Interviewer: The target is a bacterial DUF5615 domain-containing protein.

Target sequence: MRVLFDQGTPAPLRHALIGHSVETAFELGWGTLQNGALIAAAEAEGFEVFVTTDKNLKYQQNLAGRRLAVVVLSTTSWPRIRAVTAKVLEAVESAHPGSFIEVSVE

Starting nanobody, numbered sequentially along the chain: QVQLVESGGGSVQAGGSLRLSCAASGYTDKRIHIGWFRQAPGKEREGVAALNVGLSIKYYADSVKGRFTVSLDNAKNTVYLQMNSLKPEDTALYYCAAGLPSGREYFVVEKYPYWGQGTQVTVSA

Predicted structure:
């Protein structure tokens, strides 16, 4: 799948997403886009999954009904995420249009 | 033998909150998923939220994201569904279910062989 990371998602996580095409908001020049604007740009460019560390994204009403699947990580800490990259891969592979999935990272 | 007992249903006005509980016992597979499903009169049973217990992955239907939260209390073997900002269209019989769905099947009813008897939630305008 085509996967987008927001600015808060650790870039090294991309190496654990075997079989998926990963791009970051920074690489695309989207580092200043927030919330709905970032998601709208991702849908327009044909991204399928949006991986974010923004736990408050679920409260954004302008995201209802969008086809972009969302995977939320509960921390920004790369050391903690690195310990559980298999959980993140499973969440990404469980995604389908409109999915909203949270990965709780300890 | 897997046993599931729901509680916490009731009547509430729109905008209110309820917390459903699913006391789950008898499972030994760490891949177990606990799913919350609901059925309104005249409608098919639909997935609302689910938990992959071993991986702590939570799944939400689009209609409830940001309003409903699933969680697990390991000490009590109880899965909770916290329902906030309730709407009349949330009125339904709510079931918890247990099964071993894989991948994208987390809301596929047929992948859940064990079901509770359901608890009624009624949201009035």
């Amino acid at each position: 799948m085509r996967v987008l990371f927001d600015q808060g998602t650790p870039a090294p996580l991309r190496h654990a997403l075997i079989g998926h095409s990963v791009e970051t908001a920074f690489e695309l020049g989207w580092g200043t886009l927030q919330n709905g604007a970032l998601i709208a740009a991702a849908e327009a460019e044909g991204f399928e999954v949006f991986v974010t560390t923004d736990k408050n994204l679920k409260y954004q009403q302008n995201l209802a009904g969008r086809r972009l699947a969302v995977v939320v990580l509960s921390t920004t800490s790369w050391p903690r995420i690195r310990a559980v990259t298999a959980k993140v891969l499973e969440a990404v592979e469980s995604a389908h249009p409109g999915s909203f999935i949270e990965v709780s990272v300890e | 033998q897997v046993q599931l007992v729901e509680s916490g249903g009731g009547s509430v006005q729109a905008g209110g909150s309820l917390r459903l509980s699913c006391a789950a016992s008898g499972y030994t597979d760490k891949r177990i998923h606990i799913g919350w499903f609901r059925q309104a009169p005249g409608k098919e049973r639909e997935g609302v939220a689910a938990l992959n217990v071993g991986l702590s992955i939570k799944y939400y239907a689009d209609s409830v994201k940001g309003r409903f939260t699933v969680s697990l209390d390991n000490a009590k073997n109880t899965v909770y569904l916290q329902m906030n900002s309730l709407k009349p269209e949330d009125t339904a019989l709510y079931y918890c279910a247990a099964g071993l769905p894989s991948g994208r099947e987390y809301f596929v009813v047929e992948k859940y062989p064990y079901w509770g008897q359901g608890t009624q939630v009624t949201v009035s305008a």

Designer: All the structures and binding outcomes here are computed predictions rather than measurements.

Interviewer: In the binder's CDR2, G54 only grazes the target's K87. What verdict would you give G54D for binding?

Designer: Very favourable; predicted binding rises sharply, and this becomes the best design so far. D54 still only grazes K87, so the contacts don't explain the gain. A negative charge near that lysine may help through longer-range attraction.

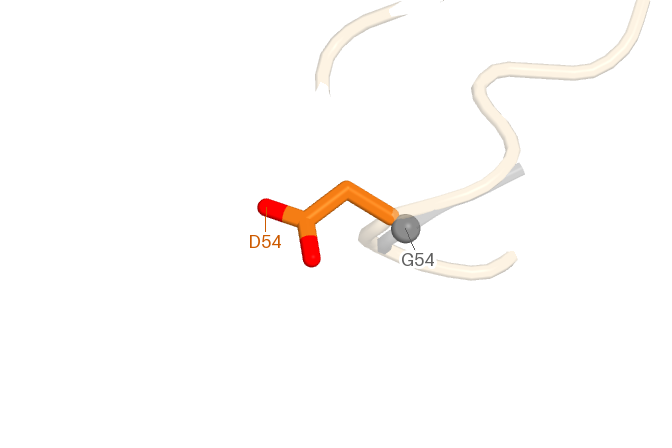
G54D, with no target residue near enough to draw; in the close-ups, old side chains are gray, new ones orange and target residues blue. These views use one predicted model apiece and draw its polar contacts as dashes; the text goes by what most predictions agree on, which may be fewer bonds.

Interviewer: Keeping D54, take the binder's S56, which forms a backbone-to-backbone hydrogen bond with the target's S104. Does S56G make a better or a worse binder?

Designer: A much worse one, by prediction, with no reliable placement on the target. Glycine keeps the backbone atoms needed for that bond, but it is far more flexible, so the serine may help hold CDR2 in shape.

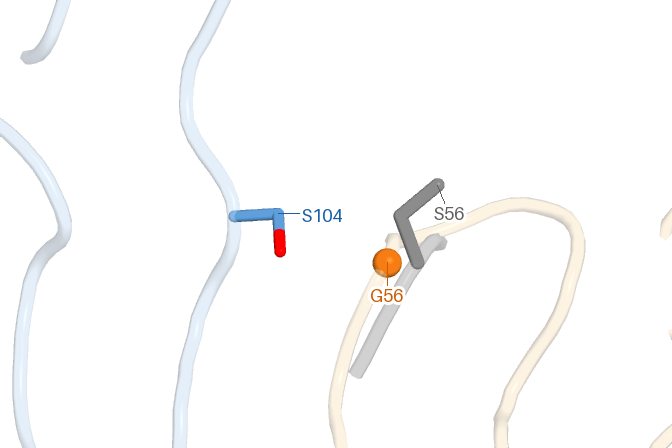
S56G beside the target's S104.

Interviewer: In CDR3, Y106 rests against the target's S94 and H96 and hydrogen-bonds to H96 and S99. Is the Y106K variant stronger or weaker than the best design so far?

Designer: It is predicted to be far weaker, and no convincing complex emerges. Lysine can donate hydrogen bonds, but its flexible, charged chain probably cannot replace a flat ring that holds a hydroxyl in a fixed position.

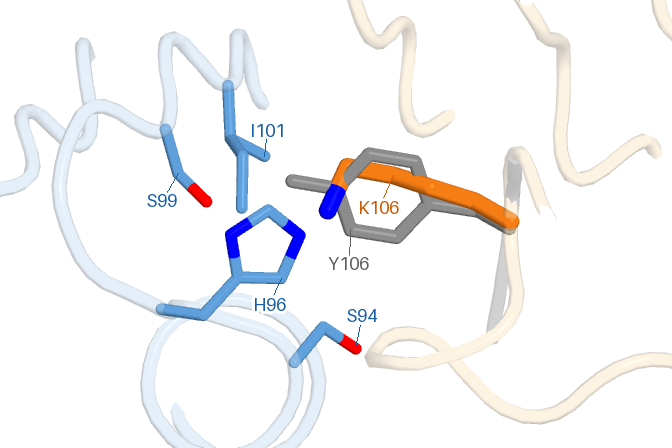
Y106K with the target's S94, H96, S99 and I101.

Interviewer: The backbone of the binder's G103 hydrogen-bonds to S94 on the target's helix. Would G103L tighten or loosen the grip?

Designer: Loosen it greatly, according to the prediction, which leaves the binding position uncertain. Glycine lets a backbone approach closely and bend in ways other residues resist. Leucine may crowd the helix or distort that bend.

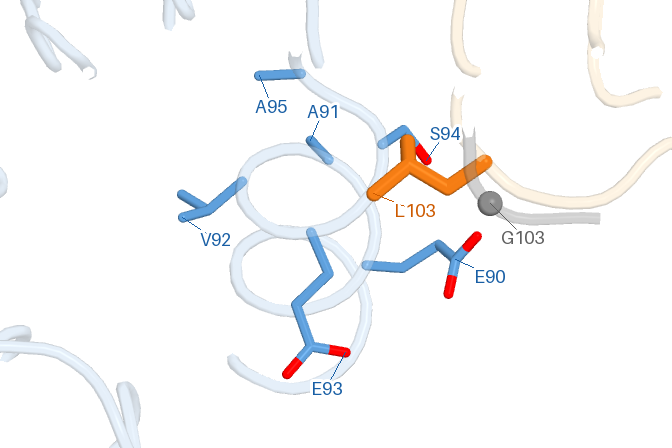
G103L beside the target's E90 to A95.

Interviewer: Back to the binder's Y106, with its packing on the target's S94 and H96 and its bonds to H96 and S99. What is your verdict on Y106F?

Designer: Strongly unfavourable; computed binding drops, and the nanobody finds no dependable position. Phenylalanine keeps the ring and removes only the hydroxyl, which suggests that the hydroxyl's hydrogen bonding is central here.

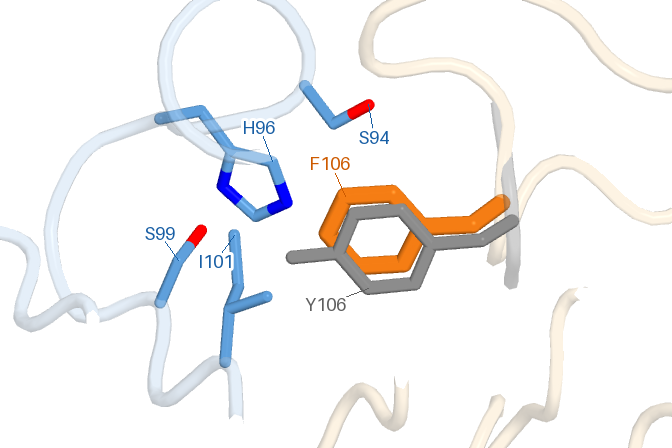
Y106F with the target's S94, H96, S99 and I101.

Interviewer: I57 in CDR2 lies against E90 and A91 of the target's helix. Could you assess whether I57D gives a better or a worse binder?

Designer: A far worse binder is expected, with no trustworthy bound arrangement. The swap trades a hydrophobic side chain for a short acidic one, which probably loses the packing and may also repel E90.

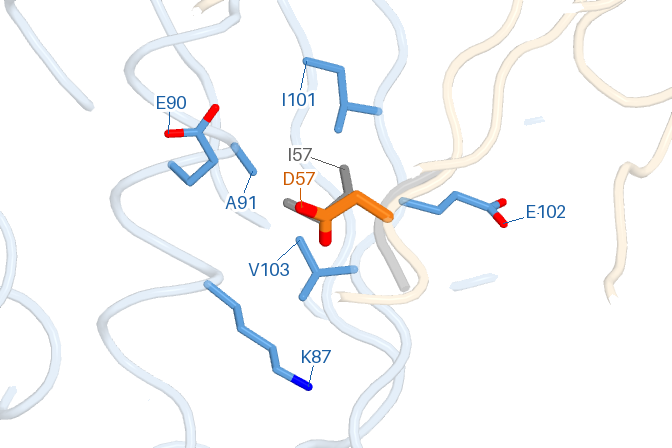
I57D among target residues including K87, E90, A91 and I101.

Interviewer: The binder's R104, in CDR3, packs against the target's S94, A95 and H96 and hydrogen-bonds to the backbone of A95. Which describes R104N, stronger or weaker?

Designer: Weaker, in the prediction. N104 still meets S94 and H96, but both the packing and the hydrogen bond with A95 are gone. Asparagine is polar too, yet it probably lacks arginine's reach into the loop after the helix.

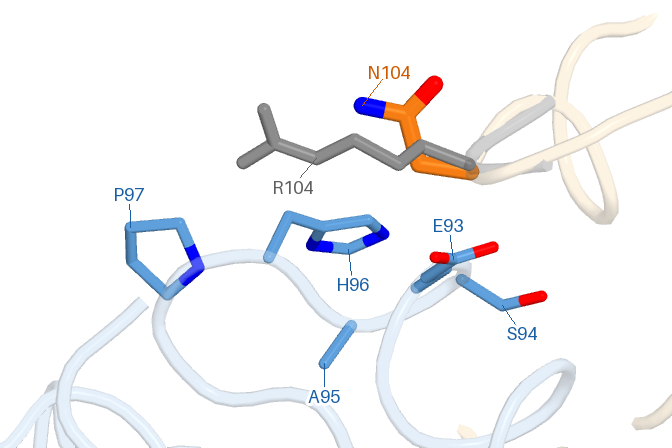
R104N beside the target's E93 to P97.

Interviewer: Return to the binder's I57, against the target's E90 and A91. Does I57A tighten or loosen the hold?

Designer: The modelled hold is much looser, and the complex cannot be placed with confidence. Alanine brings no charge, so repulsion cannot be the whole story at this position. Both swaps remove hydrophobic bulk, which is probably what this spot needs.

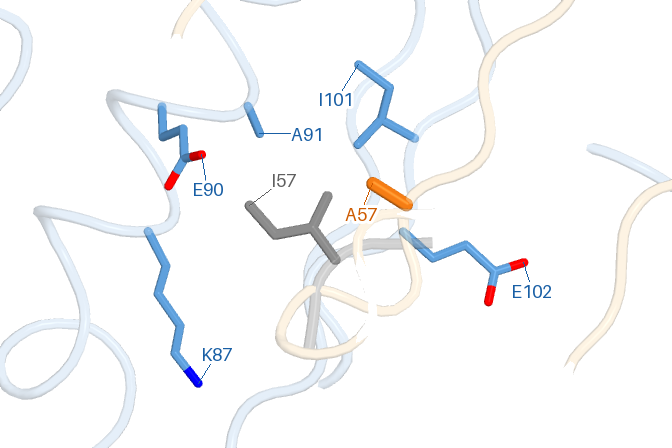
I57A among the target's K87, E90, A91, I101 and E102.

Interviewer: L55 in CDR2 leans on the target's K87 and E90. How do you judge L55F?

Designer: Very unfavourable; predicted binding falls steeply, with no settled position on the target. Leucine can pack along the carbon portions of those charged side chains. Phenylalanine is also hydrophobic, but its larger, rigid ring may not fit there.

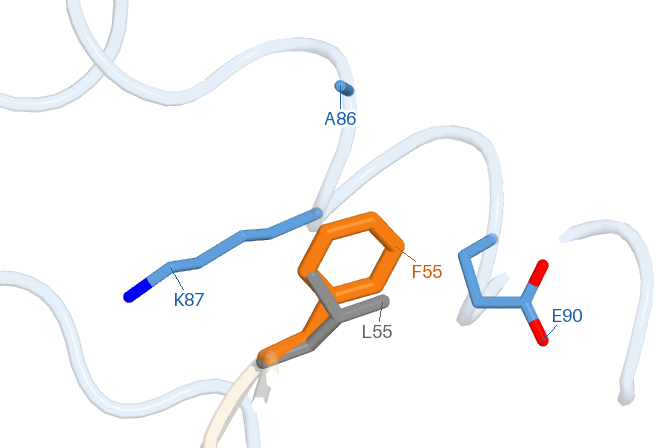
L55F with the target's A86, K87 and E90.

Interviewer: Does replacing that same leucine, beside the target's K87 and E90, through L55Q make a better or a worse binder?

Designer: Neither; predicted binding stays comparable, and the best design so far keeps L55. Q55 leaves those residues and just brushes the target's S104. The binder's S56 now packs against K87, while I57 loses the target's A91. A flexible polar chain seems to allow a rearrangement in which gains offset losses.

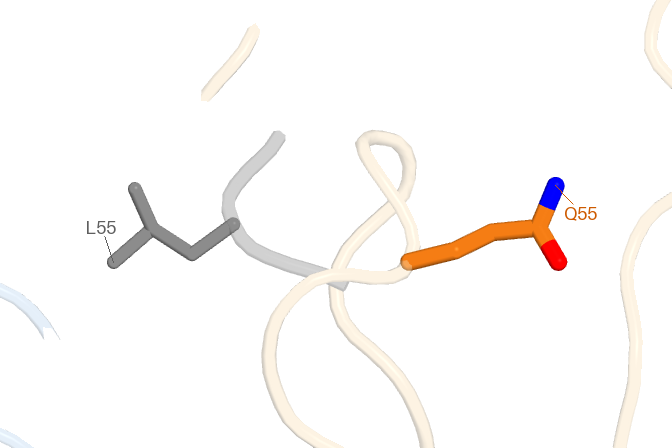
L55Q, with no target residue near enough to draw.

Interviewer: And L55I, again replacing the leucine that meets the target's K87 and E90: stronger or weaker?

Designer: Much weaker, as computed, and no credible complex forms. Isoleucine matches leucine in size but branches right next to the backbone. Since glutamine is tolerated, shape and backbone freedom probably matter more here than hydrophobicity.

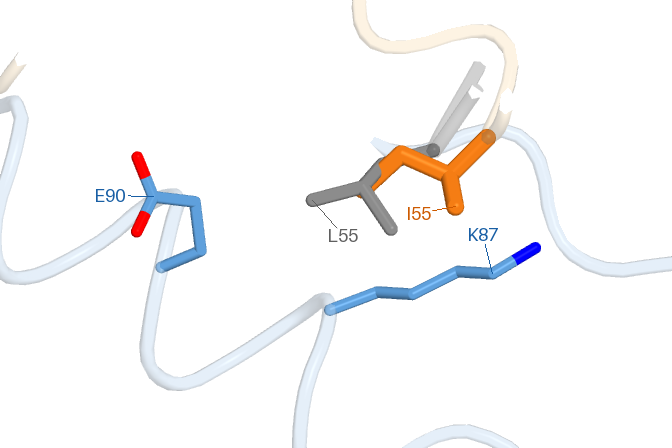
L55I with the target's K87 and E90.

Interviewer: Would G103P, at the CDR3 glycine whose backbone bonds to the target's S94, tighten or loosen the grip?

Designer: It is expected to loosen it severely, leaving the nanobody's position unresolved. Proline restricts the backbone and has no amide hydrogen to donate. Together with leucine, it suggests that this close approach needs glycine's small size or flexibility.

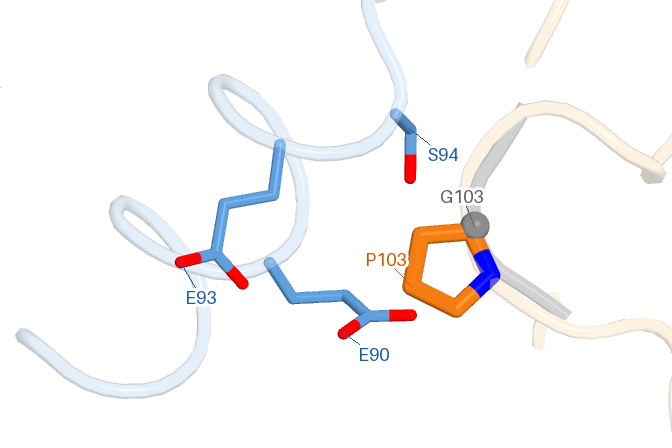
G103P near the target's E90, E93 and S94.

Interviewer: What is your verdict on L55P, at the binder leucine that packs against the target's K87 and E90?

Designer: Unfavourable; modelled binding goes down. P55 makes no lasting contact, and the binder's I57 loses the target's A91. The binder's N52 gains a hydrogen bond to E90, and D54 now packs against K87 and forms a salt bridge with it. Proline probably reshapes the loop, and the new polar contacts apparently fail to repay the lost packing.

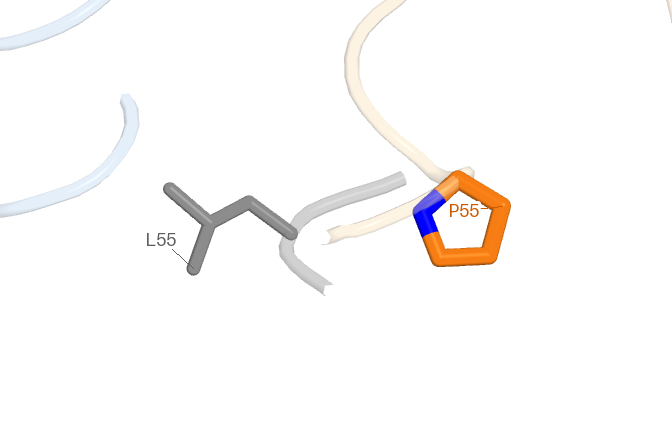
L55P, with no target residue close enough to show.

Interviewer: The binder's Y59, in CDR2, sits against I101 on the target's strand. Is Y59I a better or a worse binder?

Designer: A worse one, the prediction says, although I59 still touches I101. In the binder's framework, D62 gains packing on the target's G98, and K65 bonds to the backbones of the target's L63 and G98. In CDR3, however, R104 loses its packing on S94 and H96, and Y106 loses its bond to H96. The tyrosine may help seat the nanobody so that CDR3 can engage.

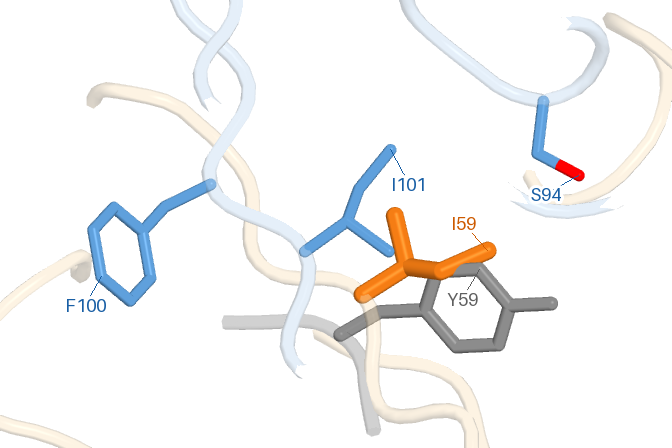
Y59I with the target's S94, F100 and I101.

Interviewer: The binder's K58, also in CDR2, pairs backbone to backbone with the target's E102. Is K58M stronger or weaker than the best design so far?

Designer: Far stronger, by prediction, and it becomes the new best design so far. M58 keeps the backbone hydrogen bond and adds packing against E102. A lysine might look ideal near a glutamate, but this one forms no salt bridge with it. Methionine probably lies better along the glutamate's carbon chain, with no charge to keep hydrated.

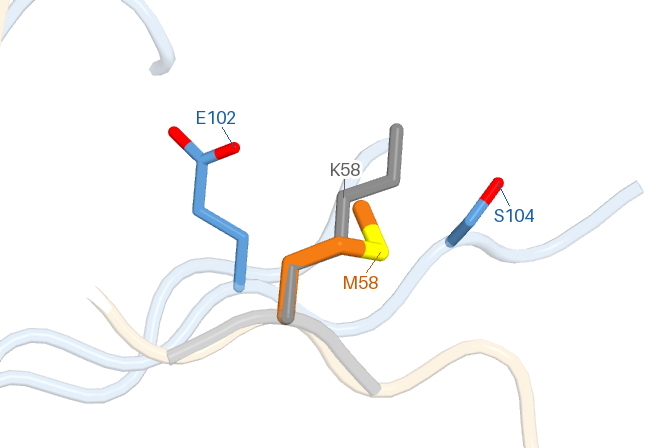
K58M beside the target's E102 and S104.

Interviewer: With D54 and M58 both in place, does Y59M tighten or loosen the grip, given the tyrosine's contact with the target's I101?

Designer: It loosens the predicted grip greatly, and no reliable complex results. Methionine suits the neighbouring position, but here, like isoleucine, it offers hydrophobicity without a broad, flat ring. That shape may be what this site needs.

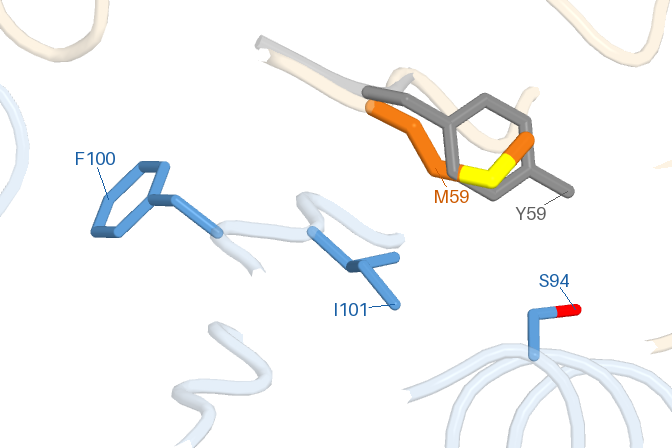
Y59M with the target's S94, F100 and I101.

Interviewer: The binder's Y106 packs on the target's S94 and H96 and bonds to H96 and S99. How would you rate Y106D?

Designer: Highly unfavourable; expected binding falls a long way, with the bound position left in doubt. Aspartate accepts hydrogen bonds but is much shorter and has no ring. Alongside lysine and phenylalanine, it suggests that the site needs ring and hydroxyl together.

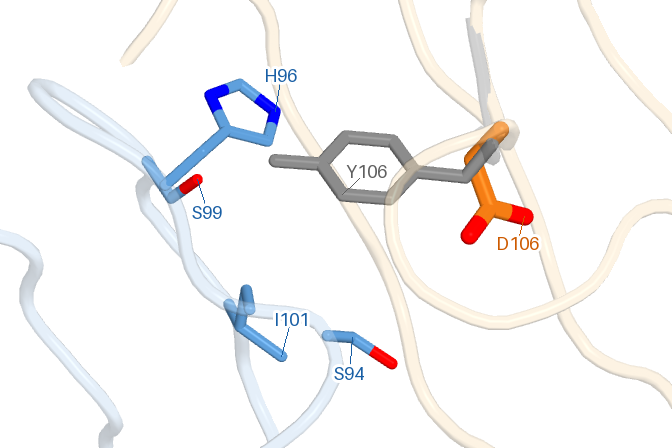
Y106D with the target's S94, H96, S99 and I101.

Interviewer: Does Y59R, replacing the binder tyrosine that rests on the target's I101, give a better or a worse binder?

Designer: A much worse binder is predicted, without a convincing placement. Arginine has a flat tip, but it brings a charge to a hydrophobic contact and is far more flexible. None of these replacements reproduces tyrosine's aromatic shape, which may be their shared problem.

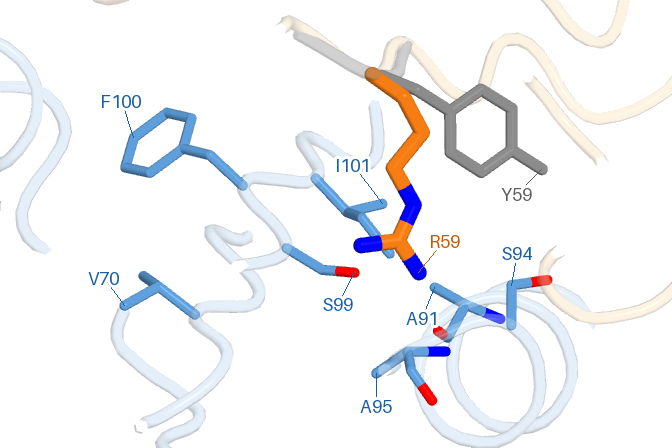
Y59R among target residues including A91, S94, F100 and I101.

Interviewer: K111 in CDR3 has no persistent contact with the target. Is the K111Q variant stronger or weaker?

Designer: Neither; predicted binding is about equivalent, and K111 stays. Q111 makes no persistent contact either, so exchanging a charge for a neutral amide here probably leaves the interface undisturbed.

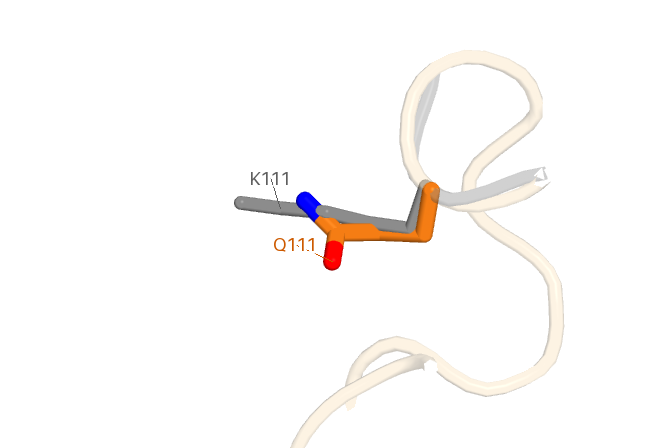
K111Q, with no target residue near enough to draw.

Interviewer: Which design comes out best overall?

Designer: The one carrying G54D and K58M. It is predicted to bind far better than the starting nanobody, and its modelled interface is confident.

Final sequence: QVQLVESGGGSVQAGGSLRLSCAASGYTDKRIHIGWFRQAPGKEREGVAALNVDLSIMYYADSVKGRFTVSLDNAKNTVYLQMNSLKPEDTALYYCAAGLPSGREYFVVEKYPYWGQGTQVTVSA

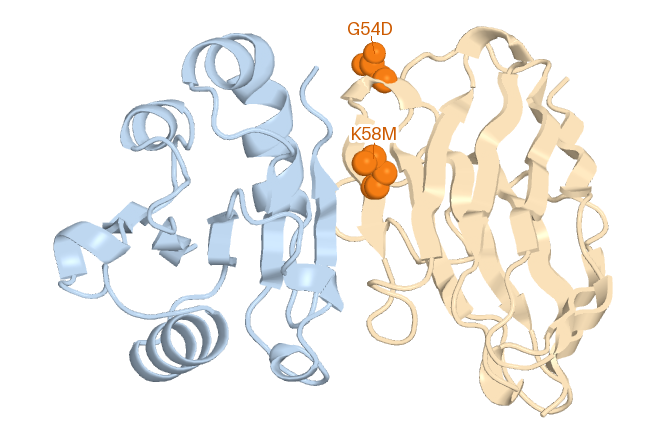
The final complex, with the target pale blue, the binder pale orange and the changed side chains, D54 and M58, as orange spheres.

Interviewer: So what does this target want from a binder?

Designer: The predictions favour a binder that pairs with the target's strand while covering the neighbouring helix and loop. The binder's S56, M58 and Y60 make backbone hydrogen bonds to the target's S104, E102 and F100, respectively. Along that stretch, the preferred side chains are serine over glycine at 56, methionine over lysine at 58, and tyrosine at 59 against the target's I101. The framework's Y60, D62 and K65 also make contacts, though their side-chain preferences are untested.

Facing the helix, the predictions favour hydrophobic bulk at binder position 57, leucine or glutamine at 55, and aspartate at 54, whose benefit the contacts leave unexplained. In CDR3, they favour glycine at 103 beside the target's S94, arginine at 104 to reach the backbone of A95, and tyrosine at 106 to bond with H96 and S99.

They argue against replacing the tyrosines at 59 and 106, shrinking I57 or R104, enlarging G103, or putting a ring or a branch next to the backbone at 55. Even conservative-looking swaps such as Y106F and L55I carry a large predicted cost.